# Questions and answers on a nanobody for ribosomal protein bL21

The target is the large ribosomal subunit protein bL21, and the binder is a nanobody of 118 residues. The site poses a mixed chemical problem. Much of it is strand, with little side chain to grip at Gly19 and Gly32. Around these lie small or greasy residues (Ala21, Ala31, Val61, Val98), polar ones (Gln20, Thr63, Asn100) and the acids Glu17, Glu34 and Glu65. A binder has to fit closely against the bare backbone, yet also satisfy the polar and charged groups.

Both the structures and the binding results here are computed, not measured, so whether any design really binds is unknown.

Target sequence: MSTYAIIKTGGKQVKVEVGQAIYVEKINAEAGSEVTFNEVVLVGGDKTVVGTPVVEGATVVGTIEKQGKQKKVVTFKYKPKKGSHRKQGHRQPYTKVVINAINA

Starting nanobody: QVQLVESGGGLVRPGGSLRLSCAASGSISSFSSMGWYRQAPGKQRELVARITSGDYPYYADSVKGRFTISRDNAKNAVYLQMNSLKPEDTAVYYCNAFSAGYYPKSYWGQGTQVTVSS

Computed backbone of the complex, before any changes:
């Protein structure tokens, strides 16, 4: 069974495995920078450790690969209000992170 | 289906060098990362080095300064240059790739033996 973790970042829980790329809420750092996620809510695999609310001492380390913005998100009912506003598409900033290690 | 084939292992004296190659059957630019793991007899498999699709390497502390990971998109290959080899580096070395596709998935090669001995 492959080791995985569930981390909390940007108000979301994200499942991660070593080698995986994940897309998270923007982290203000340059591409190539190392990032550490300290909010590890679960570490799973052969045995599962569940945090209360976090697994004490557990961390997940990654490398920032790029900064980007998601495609515009338009919450849409048919026929938005005429002329009062274009729905300004909001492109959520994100950070692509490749997971290097899960330390538990 | 992705296939990874390692080569370049062998027997070398302490202080020597080896270069491992891992050829992929598909374009390596489509993987989120590729890397090398090793497993010595009686030990758990451990990460040696990993490189992202953007060419950002990561190394285990035990190999920093001695090993260099690189990739060549045109040859669909990833390499591990191993210098200043020690007996503790003796292991089967496995190539690994992690997909960026529909379902995140890890792919493994069959392994190549590296033996560092007098």
């Amino acid at each position: 069974m492959s080791t995985y973790a569930i981390i909390k970042t940007g108000g979301k829980q994200v499942k991660v495995e070593v080698g995986q790329a994940i897309y998270v809420e923007k982290i203000n750092a340059e591409a190539g920078s190392e990032v550490t996620f300290n909010e590890v809510v679960l570490v799973g695999g052969d045995k599962t450790v569940v945090g209360t609310p976090v697994v004490e001492g557990a961390t997940v380390v990654g490398t920032i690969e790029k900064q980007g913005k998601q495609k515009k998100v338009v919450t849409f009912k048919y026929k938005p209000k005429k002329g009062s506003h274009r729905k300004q598409g909001h492109r959520q900033p994100y950070t692509k992170v490749v997971i290097n290690a899960i330390n538990a | 289906q992705v296939q990874l084939v390692e080569s370049g292992g062998g027997l070398v004296r302490p202080g020597g060098s080896l270069r491992l190659s891992c050829a992929a059957s598909g374009s390596i630019s489509s993987f989120s990362s590729m890397g090398w793991y090793r497993q010595a007899p009686g030990k758990q498999r451990e990460l040696v080095a990993r490189i992202t699709s953007g060419d950002y390497p990561y190394y285990a502390d035990s190999v920093k300064g001695r090993f260099t990971i690189s990739r060549d998109n045109a040859k669909n290959a990833v390499y591990l240059q191993m210098n200043s080899l020690k007996p503790e580096d003796t292991a089967v070395y496995y190539c690994n790739a992690f997909s960026a596709g529909y379902y995140p998935k890890s792919y493994w090669g069959q392994g190549t033996q590296v033996t560092v001995s007098s």

Residues are numbered sequentially along each chain, not by an antibody scheme. The starting design is the first reference, and each step is compared with the reference of that moment.

## Step 1: Arg50 to Lys

Q: Arg50, in the nanobody's CDR2, lies against the target's Gly19 in the starting model. What does a mutation to Lys, which keeps the positive charge, do?

A: It is predicted to bind far worse, so the reference stays. The model finds no reliable placement for the variant, so no new contacts can be read. Charge alone evidently does not make the two residues interchangeable, and the contacts do not say why.

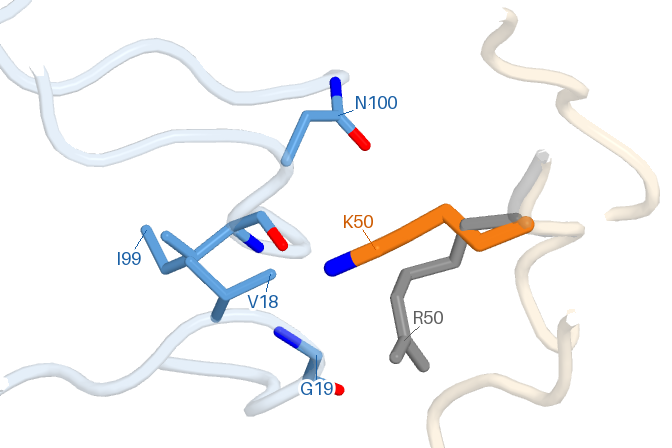
Arg50 to Lys, with the old side chain in gray, the new one in orange and target residues Val18, Gly19, Ile99 and Asn100 in blue, laid onto the earlier pose. Here and below, any dashes link polar atoms that lie close in one sampled model; the description keeps to bonds found in a majority of the models.

## Step 2: Tyr58 to Ile

Q: Tyr58, also in CDR2, rests on the target's Asn100. Can the branched, greasy Ile stand in for its aromatic ring?

A: The mutation is computed to be strongly unfavorable, and the reference is unchanged. No dependable binding pose emerges. A likely reason is that Ile has neither the flat ring nor the polar hydroxyl that Tyr offers to a polar neighbor.

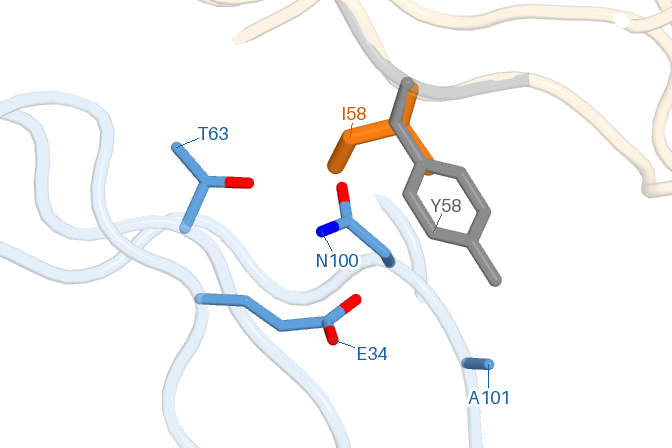
Tyr58 to Ile, laid onto the earlier pose, near target residues Glu34, Thr63, Asn100 and Ala101.

## Step 3: Ser33 to Met, with Tyr58 to Ala

Q: Ser33, in CDR1, hydrogen-bonds to the backbone of the target's Gly19, while Tyr58 covers Asn100. What if the first becomes long and greasy and the second is cut to a stub?

A: The pair underperforms in silico, and the reference holds. Met33 now leans on Val98 and Asn100, and Ala58 only grazes Glu34 and Asn100. The nanobody's Arg50 moves from Gly19 to Asn100, and its Phe98 trades Glu17 and Gln20 for Val18. The loss of a polar bond and of an aromatic surface may both matter, but this step cannot separate them.

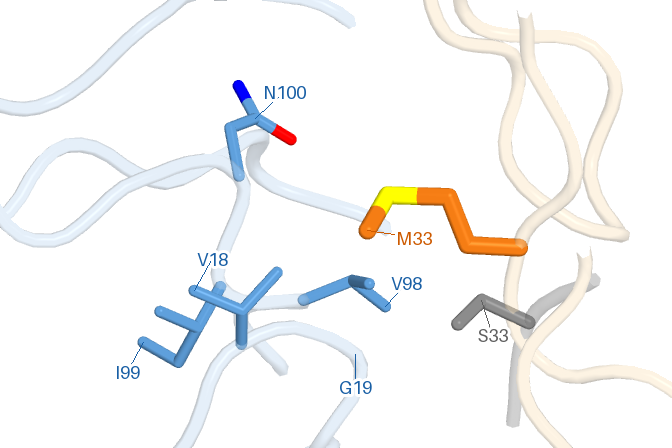
Ser33 to Met, near target residues Val18, Gly19, Val98, Ile99 and Asn100.

## Step 4: Ser33 to Ile

Q: Here Ser33, with its hydrogen bond to the backbone of Gly19, is changed alone. How does Ile fare in its place?

A: The modelled interaction gets weaker, and the reference remains. The variant's pose is too uncertain to yield contacts. Ile is bulkier than Ser and cannot hydrogen-bond through its side chain, which probably suits this spot beside Gly19 poorly.

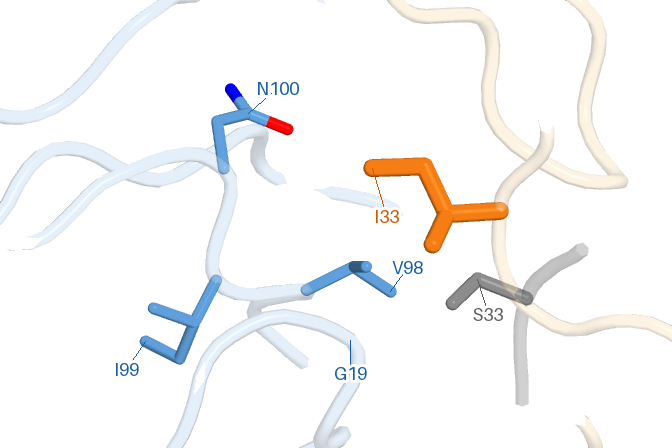
Ser33 to Ile, near target residues Gly19, Val98, Ile99 and Asn100.

## Step 5: Ser32 to Asp, with Thr52 to Asn

Q: Ser32 in CDR1 hydrogen-bonds to the backbone of Gly19, and Thr52 in CDR2 packs against the target's Val98. What follows when one gains a negative charge and the other becomes an amide?

A: Together they are predicted to be very harmful, so neither is kept. The model no longer places the nanobody with any certainty. Asn is more polar than Thr and so perhaps a poorer partner for Val98, but the share of each mutation is unknown.

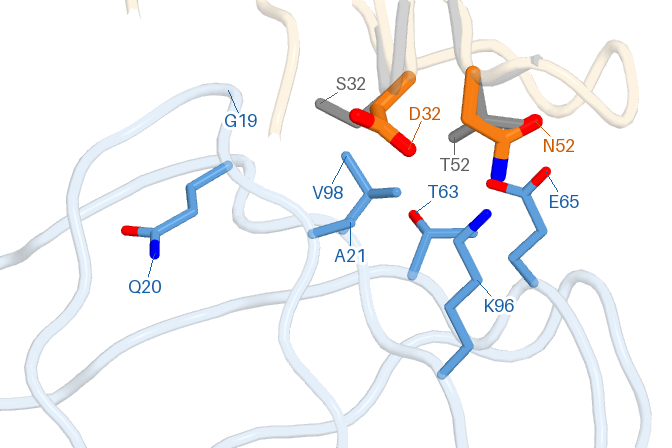
Ser32 to Asp and Thr52 to Asn, laid onto the earlier pose, near target residues Gly19, Gln20, Ala21, Thr63, Glu65, Lys96 and Val98.

## Step 6: Ser53 to Leu, with Tyr56 to Asn

Q: Two more CDR2 residues change at once. Ser53 hydrogen-bonds to the target's Glu65, and Tyr56 spreads over Ala31, Gly32, Thr63 and Glu65. Does the site accept a greasy residue at 53 and a small polar one at 56?

A: The double mutant is predicted to bind far worse, leaving the reference in place. Its pose cannot be trusted, so its contacts are unknown. Leu cannot hydrogen-bond to Glu65 through its side chain, and Asn has much less surface than Tyr; either loss could contribute.

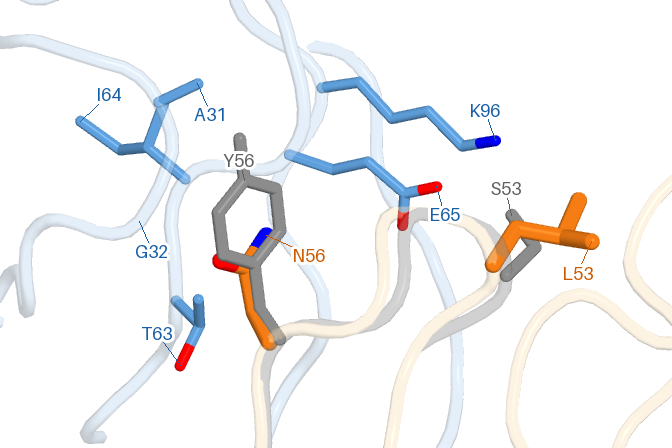
Tyr56 to Asn and Ser53 to Leu, laid onto the earlier pose, near target residues Ala31, Gly32, Thr63, Ile64, Glu65 and Lys96.

## Step 7: Arg50 to Ser, with Tyr103 to Arg

Q: Arg50 packs on Gly19, whereas Tyr103, in CDR3, has no steady contact with the target. What happens when position 50 becomes small and polar and position 103 becomes charged?

A: The pair outperforms the reference in silico and becomes the new reference. Ser50 hydrogen-bonds to the target's Asn100, and Ser33 now packs on Gly19 instead of bonding to its backbone. Arg103 still has no steady contact. The new polar bond is a plausible reason for the gain, though the two mutations were not tested apart.

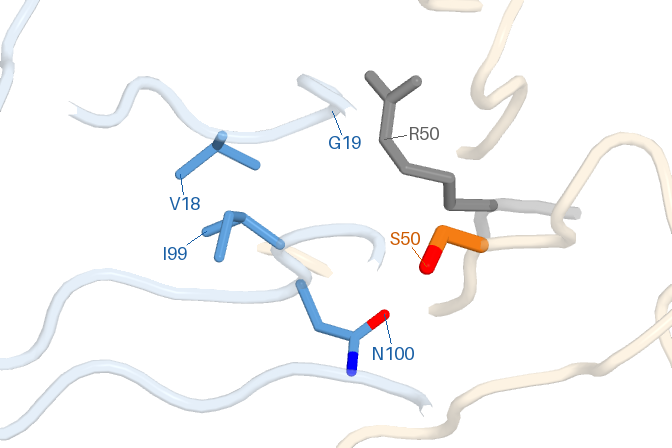
Arg50 to Ser, near target residues Val18, Gly19, Ile99 and Asn100.

## Step 8: Asp55 to Gly

Q: Asp55 sits in CDR2 between contact residues but has no steady target contact of its own. Is it free to become Gly?

A: The mutation is computed to be highly unfavorable, and the reference stands. No credible pose is found. Direct contacts cannot explain this; Gly is more flexible than Asp, so a less settled loop is one possibility.

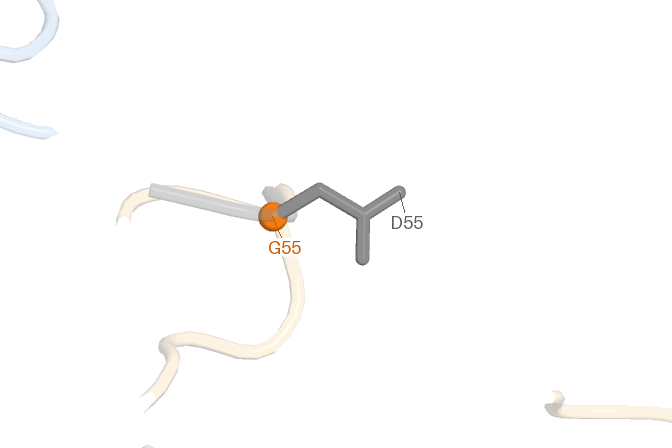
Asp55 to Gly, laid onto the earlier pose, with no target residue close enough to be drawn.

## Step 9: Ser32 to Gly, with Phe98 to Trp

Q: Ser32 hydrogen-bonds to the backbone of Gly19 and touches Ala21. Phe98, in CDR3, packs on Glu17, Gly19 and Gln20. What if the first loses its side chain and the second grows larger?

A: This combination underperforms by a wide margin in silico, and the reference is retained. The complex is not modelled reliably. Gly32 has no side chain with which to make the old bond, while Trp98 is bulkier than Phe; the step does not show which matters more.

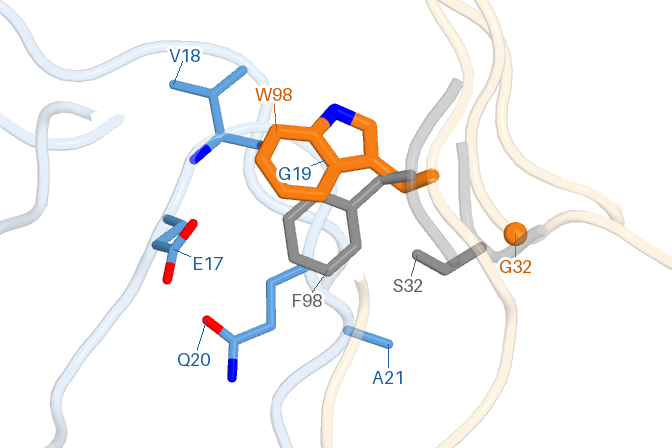
Phe98 to Trp and Ser32 to Gly, laid onto the earlier pose, near target residues Glu17, Val18, Gly19, Gln20 and Ala21.

## Step 10: Phe98 to Val

Q: Phe98 again, this time alone, with its contacts to Glu17, Gly19 and Gln20. What does a much smaller greasy residue do there?

A: It is predicted to be helpful, and the variant becomes the reference. Val98 keeps only the contact with Gly19, while the nanobody's Pro104 now packs on Gln20. Thr52 gives up a hydrogen bond to Glu65. Contact number therefore does not explain the gain; a smaller side chain may simply fit better beside Gly19.

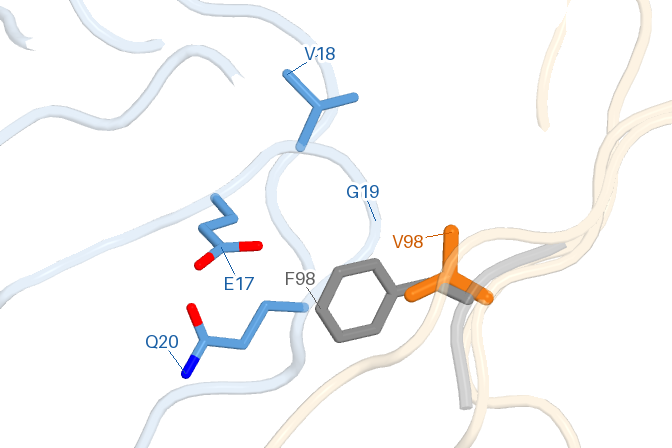
Phe98 to Val, near target residues Glu17, Val18, Gly19 and Gln20.

## Step 11: Ser53 to Arg

Q: Ser53 hydrogen-bonds to the acidic Glu65. Would a positively charged Arg make a better partner?

A: The modelled interaction gets much weaker, and the reference is kept. The nanobody has no dependable placement. Opposite charge is not enough here, perhaps because Arg is far larger than Ser.

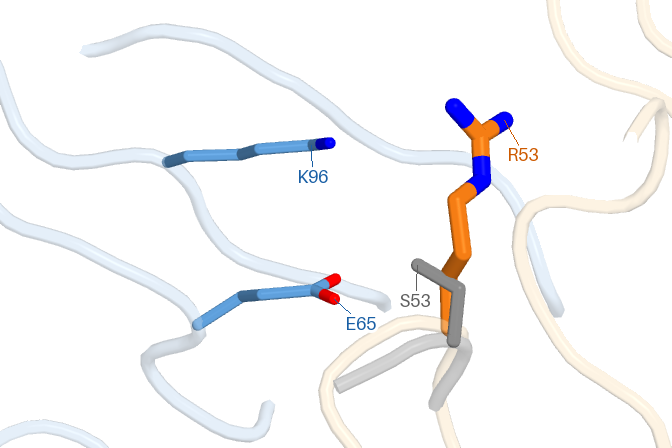
Ser53 to Arg, laid onto the earlier pose, near target residues Glu65 and Lys96.

## Step 12: Tyr58 to His

Q: In the current reference, Tyr58 packs on Glu34, Val61 and Asn100. Can His, a smaller ring, replace it?

A: The mutation is predicted to be harmless, with binding about the same, so the reference is not replaced. His58 keeps Asn100 but loses the contacts with Glu34 and Val61. A polar aromatic ring against Asn100 may be what the two residues usefully share.

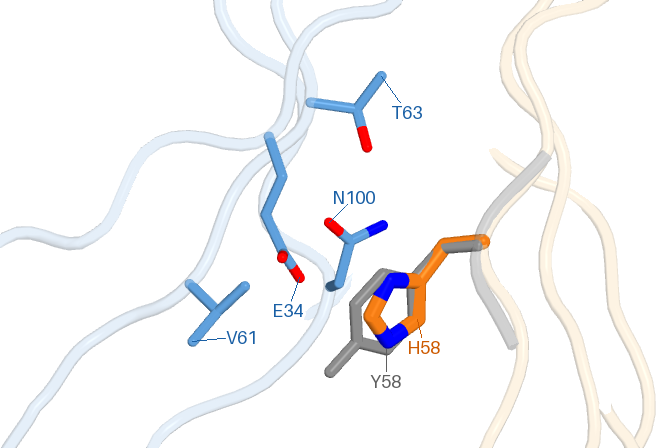
Tyr58 to His, near target residues Glu34, Val61, Thr63 and Asn100.

## Step 13: Ser50 to Arg, with Val98 to Ile

Q: Ser50 hydrogen-bonds to Asn100, and Val98 packs on Gly19. What if position 50 returns to Arg while position 98 gains a little bulk?

A: The pair is predicted to bind far worse, and the reference survives. Arg50 and Ile98 both pack on Gly19, and Ser33 again hydrogen-bonds to that residue's backbone. The bond from position 50 to Asn100 is gone, a likely part of the cost, but the effect of Ile98 cannot be separated.

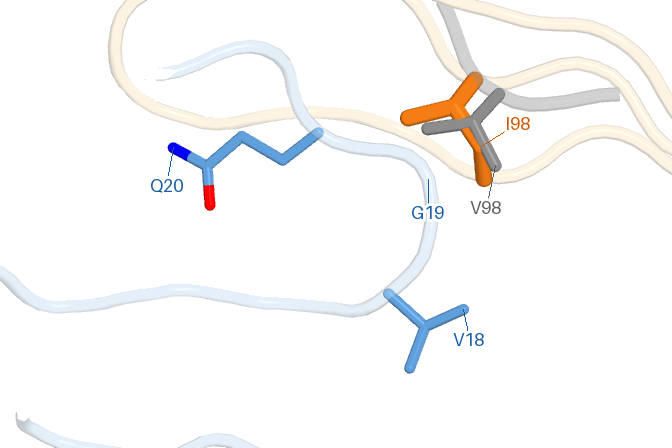
Val98 to Ile, near target residues Val18, Gly19 and Gln20.

## Step 14: Gly54 to Pro

Q: Gly54, in CDR2, uses its own backbone to hydrogen-bond to Glu65. Does Pro preserve that arrangement?

A: It is computed to be severely unfavorable, and the reference does not change. No firm pose is recovered. Pro has a much more rigid backbone than Gly, which may disturb a bond that depends on the backbone.

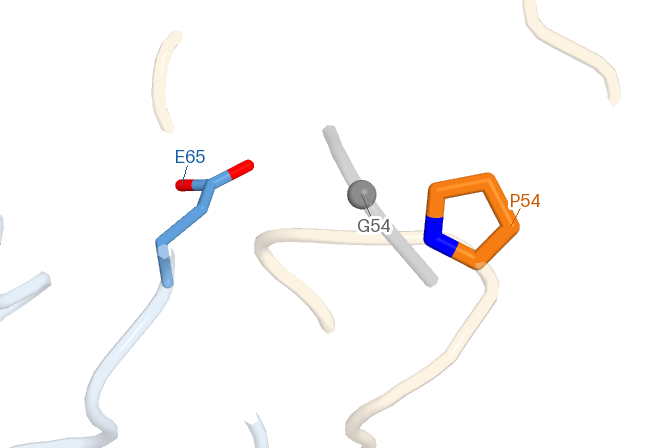
Gly54 to Pro, laid onto the earlier pose, near target residue Glu65.

## Step 15: Tyr56 to Leu, with Tyr58 to Asn

Q: Tyr56 covers Ala31, Gly32, Thr63 and Glu65, and Tyr58 covers Glu34, Val61 and Asn100. What if both rings go, one for a greasy chain and one for a small amide?

A: The double mutation is predicted to be extremely harmful, and the reference is untouched. The model cannot settle on a binding pose. Losing two broad aromatic surfaces is the likely problem, with no way to divide the blame.

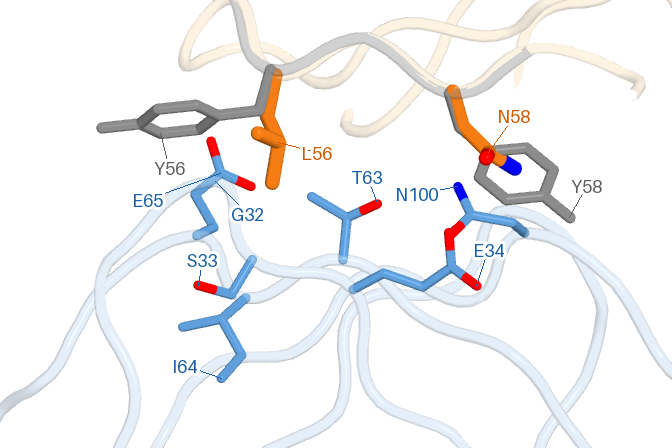
Tyr56 to Leu and Tyr58 to Asn, laid onto the earlier pose, near target residues Gly32, Ser33, Glu34, Thr63, Ile64, Glu65 and Asn100.

## Step 16: Ser53 to Lys, with Tyr58 to Gly

Q: Ser53 bonds to Glu65, and Tyr58 packs on Glu34, Val61 and Asn100. How do a long positive chain at 53 and no side chain at 58 perform together?

A: They fall far behind the reference in silico, and it stays. The variant's position on the target is unresolved. Gly58 removes the whole ring surface, and Lys53 is much larger than Ser; their effects remain entangled.

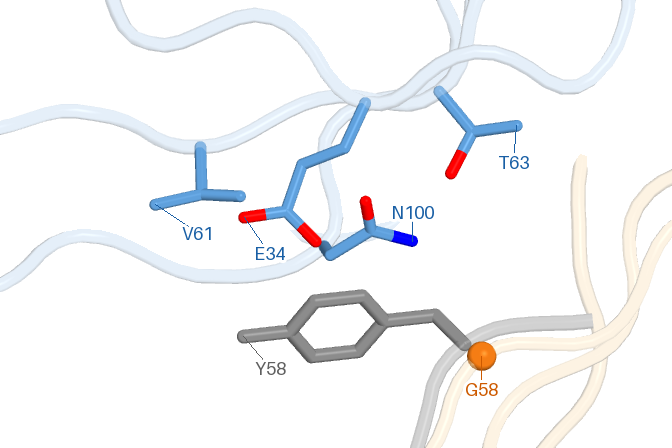
Tyr58 to Gly, laid onto the earlier pose, near target residues Glu34, Val61, Thr63 and Asn100.

## The best design

Q: Which design leads overall?

A: The one from step 10, which carries Arg50 to Ser, Phe98 to Val and Tyr103 to Arg. It is predicted to bind far better than the starting nanobody, though its modelled interface is only moderately certain.

Final sequence: QVQLVESGGGLVRPGGSLRLSCAASGSISSFSSMGWYRQAPGKQRELVASITSGDYPYYADSVKGRFTISRDNAKNAVYLQMNSLKPEDTAVYYCNAVSAGYRPKSYWGQGTQVTVSS

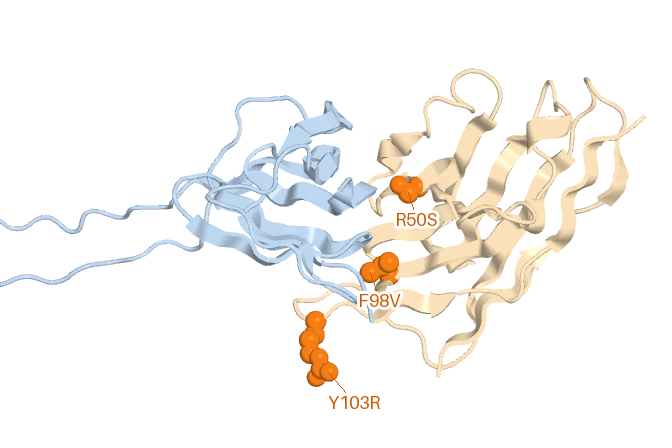
The whole final complex, with the target in pale blue, the binder in pale orange and the side chains that differ from the start as orange spheres.

## What this target wants from a binder

Q: What do the predictions favor?

A: Beside the target's Gly19, they favor compact residues. Ser33 does better than Ile, and Met also fares worse in a pair. Val98 improves on Phe, while Trp and Ile at that position fail only in pairs, so their own effects are unsettled. Ser32 looks worth keeping, though Asp and Gly were tried there only alongside other mutations.

Facing Asn100, a small polar Ser50 is favored, with the caution that it arrived together with Arg103. Position 58 wants a polar aromatic ring: Tyr and His are predicted to be about equal, and Ile is much worse.

Near Glu65, the predictions favor Ser53 and the flexible Gly54, and they warn against Arg at 53 and Pro at 54. Opposite charge is no shortcut here. Tyr56 appears valuable for its broad surface, and Thr52 for its packing on Thr63 and Val98, but both were changed only in pairs. Asp55 also deserves protection, even though it has no steady contact with the target.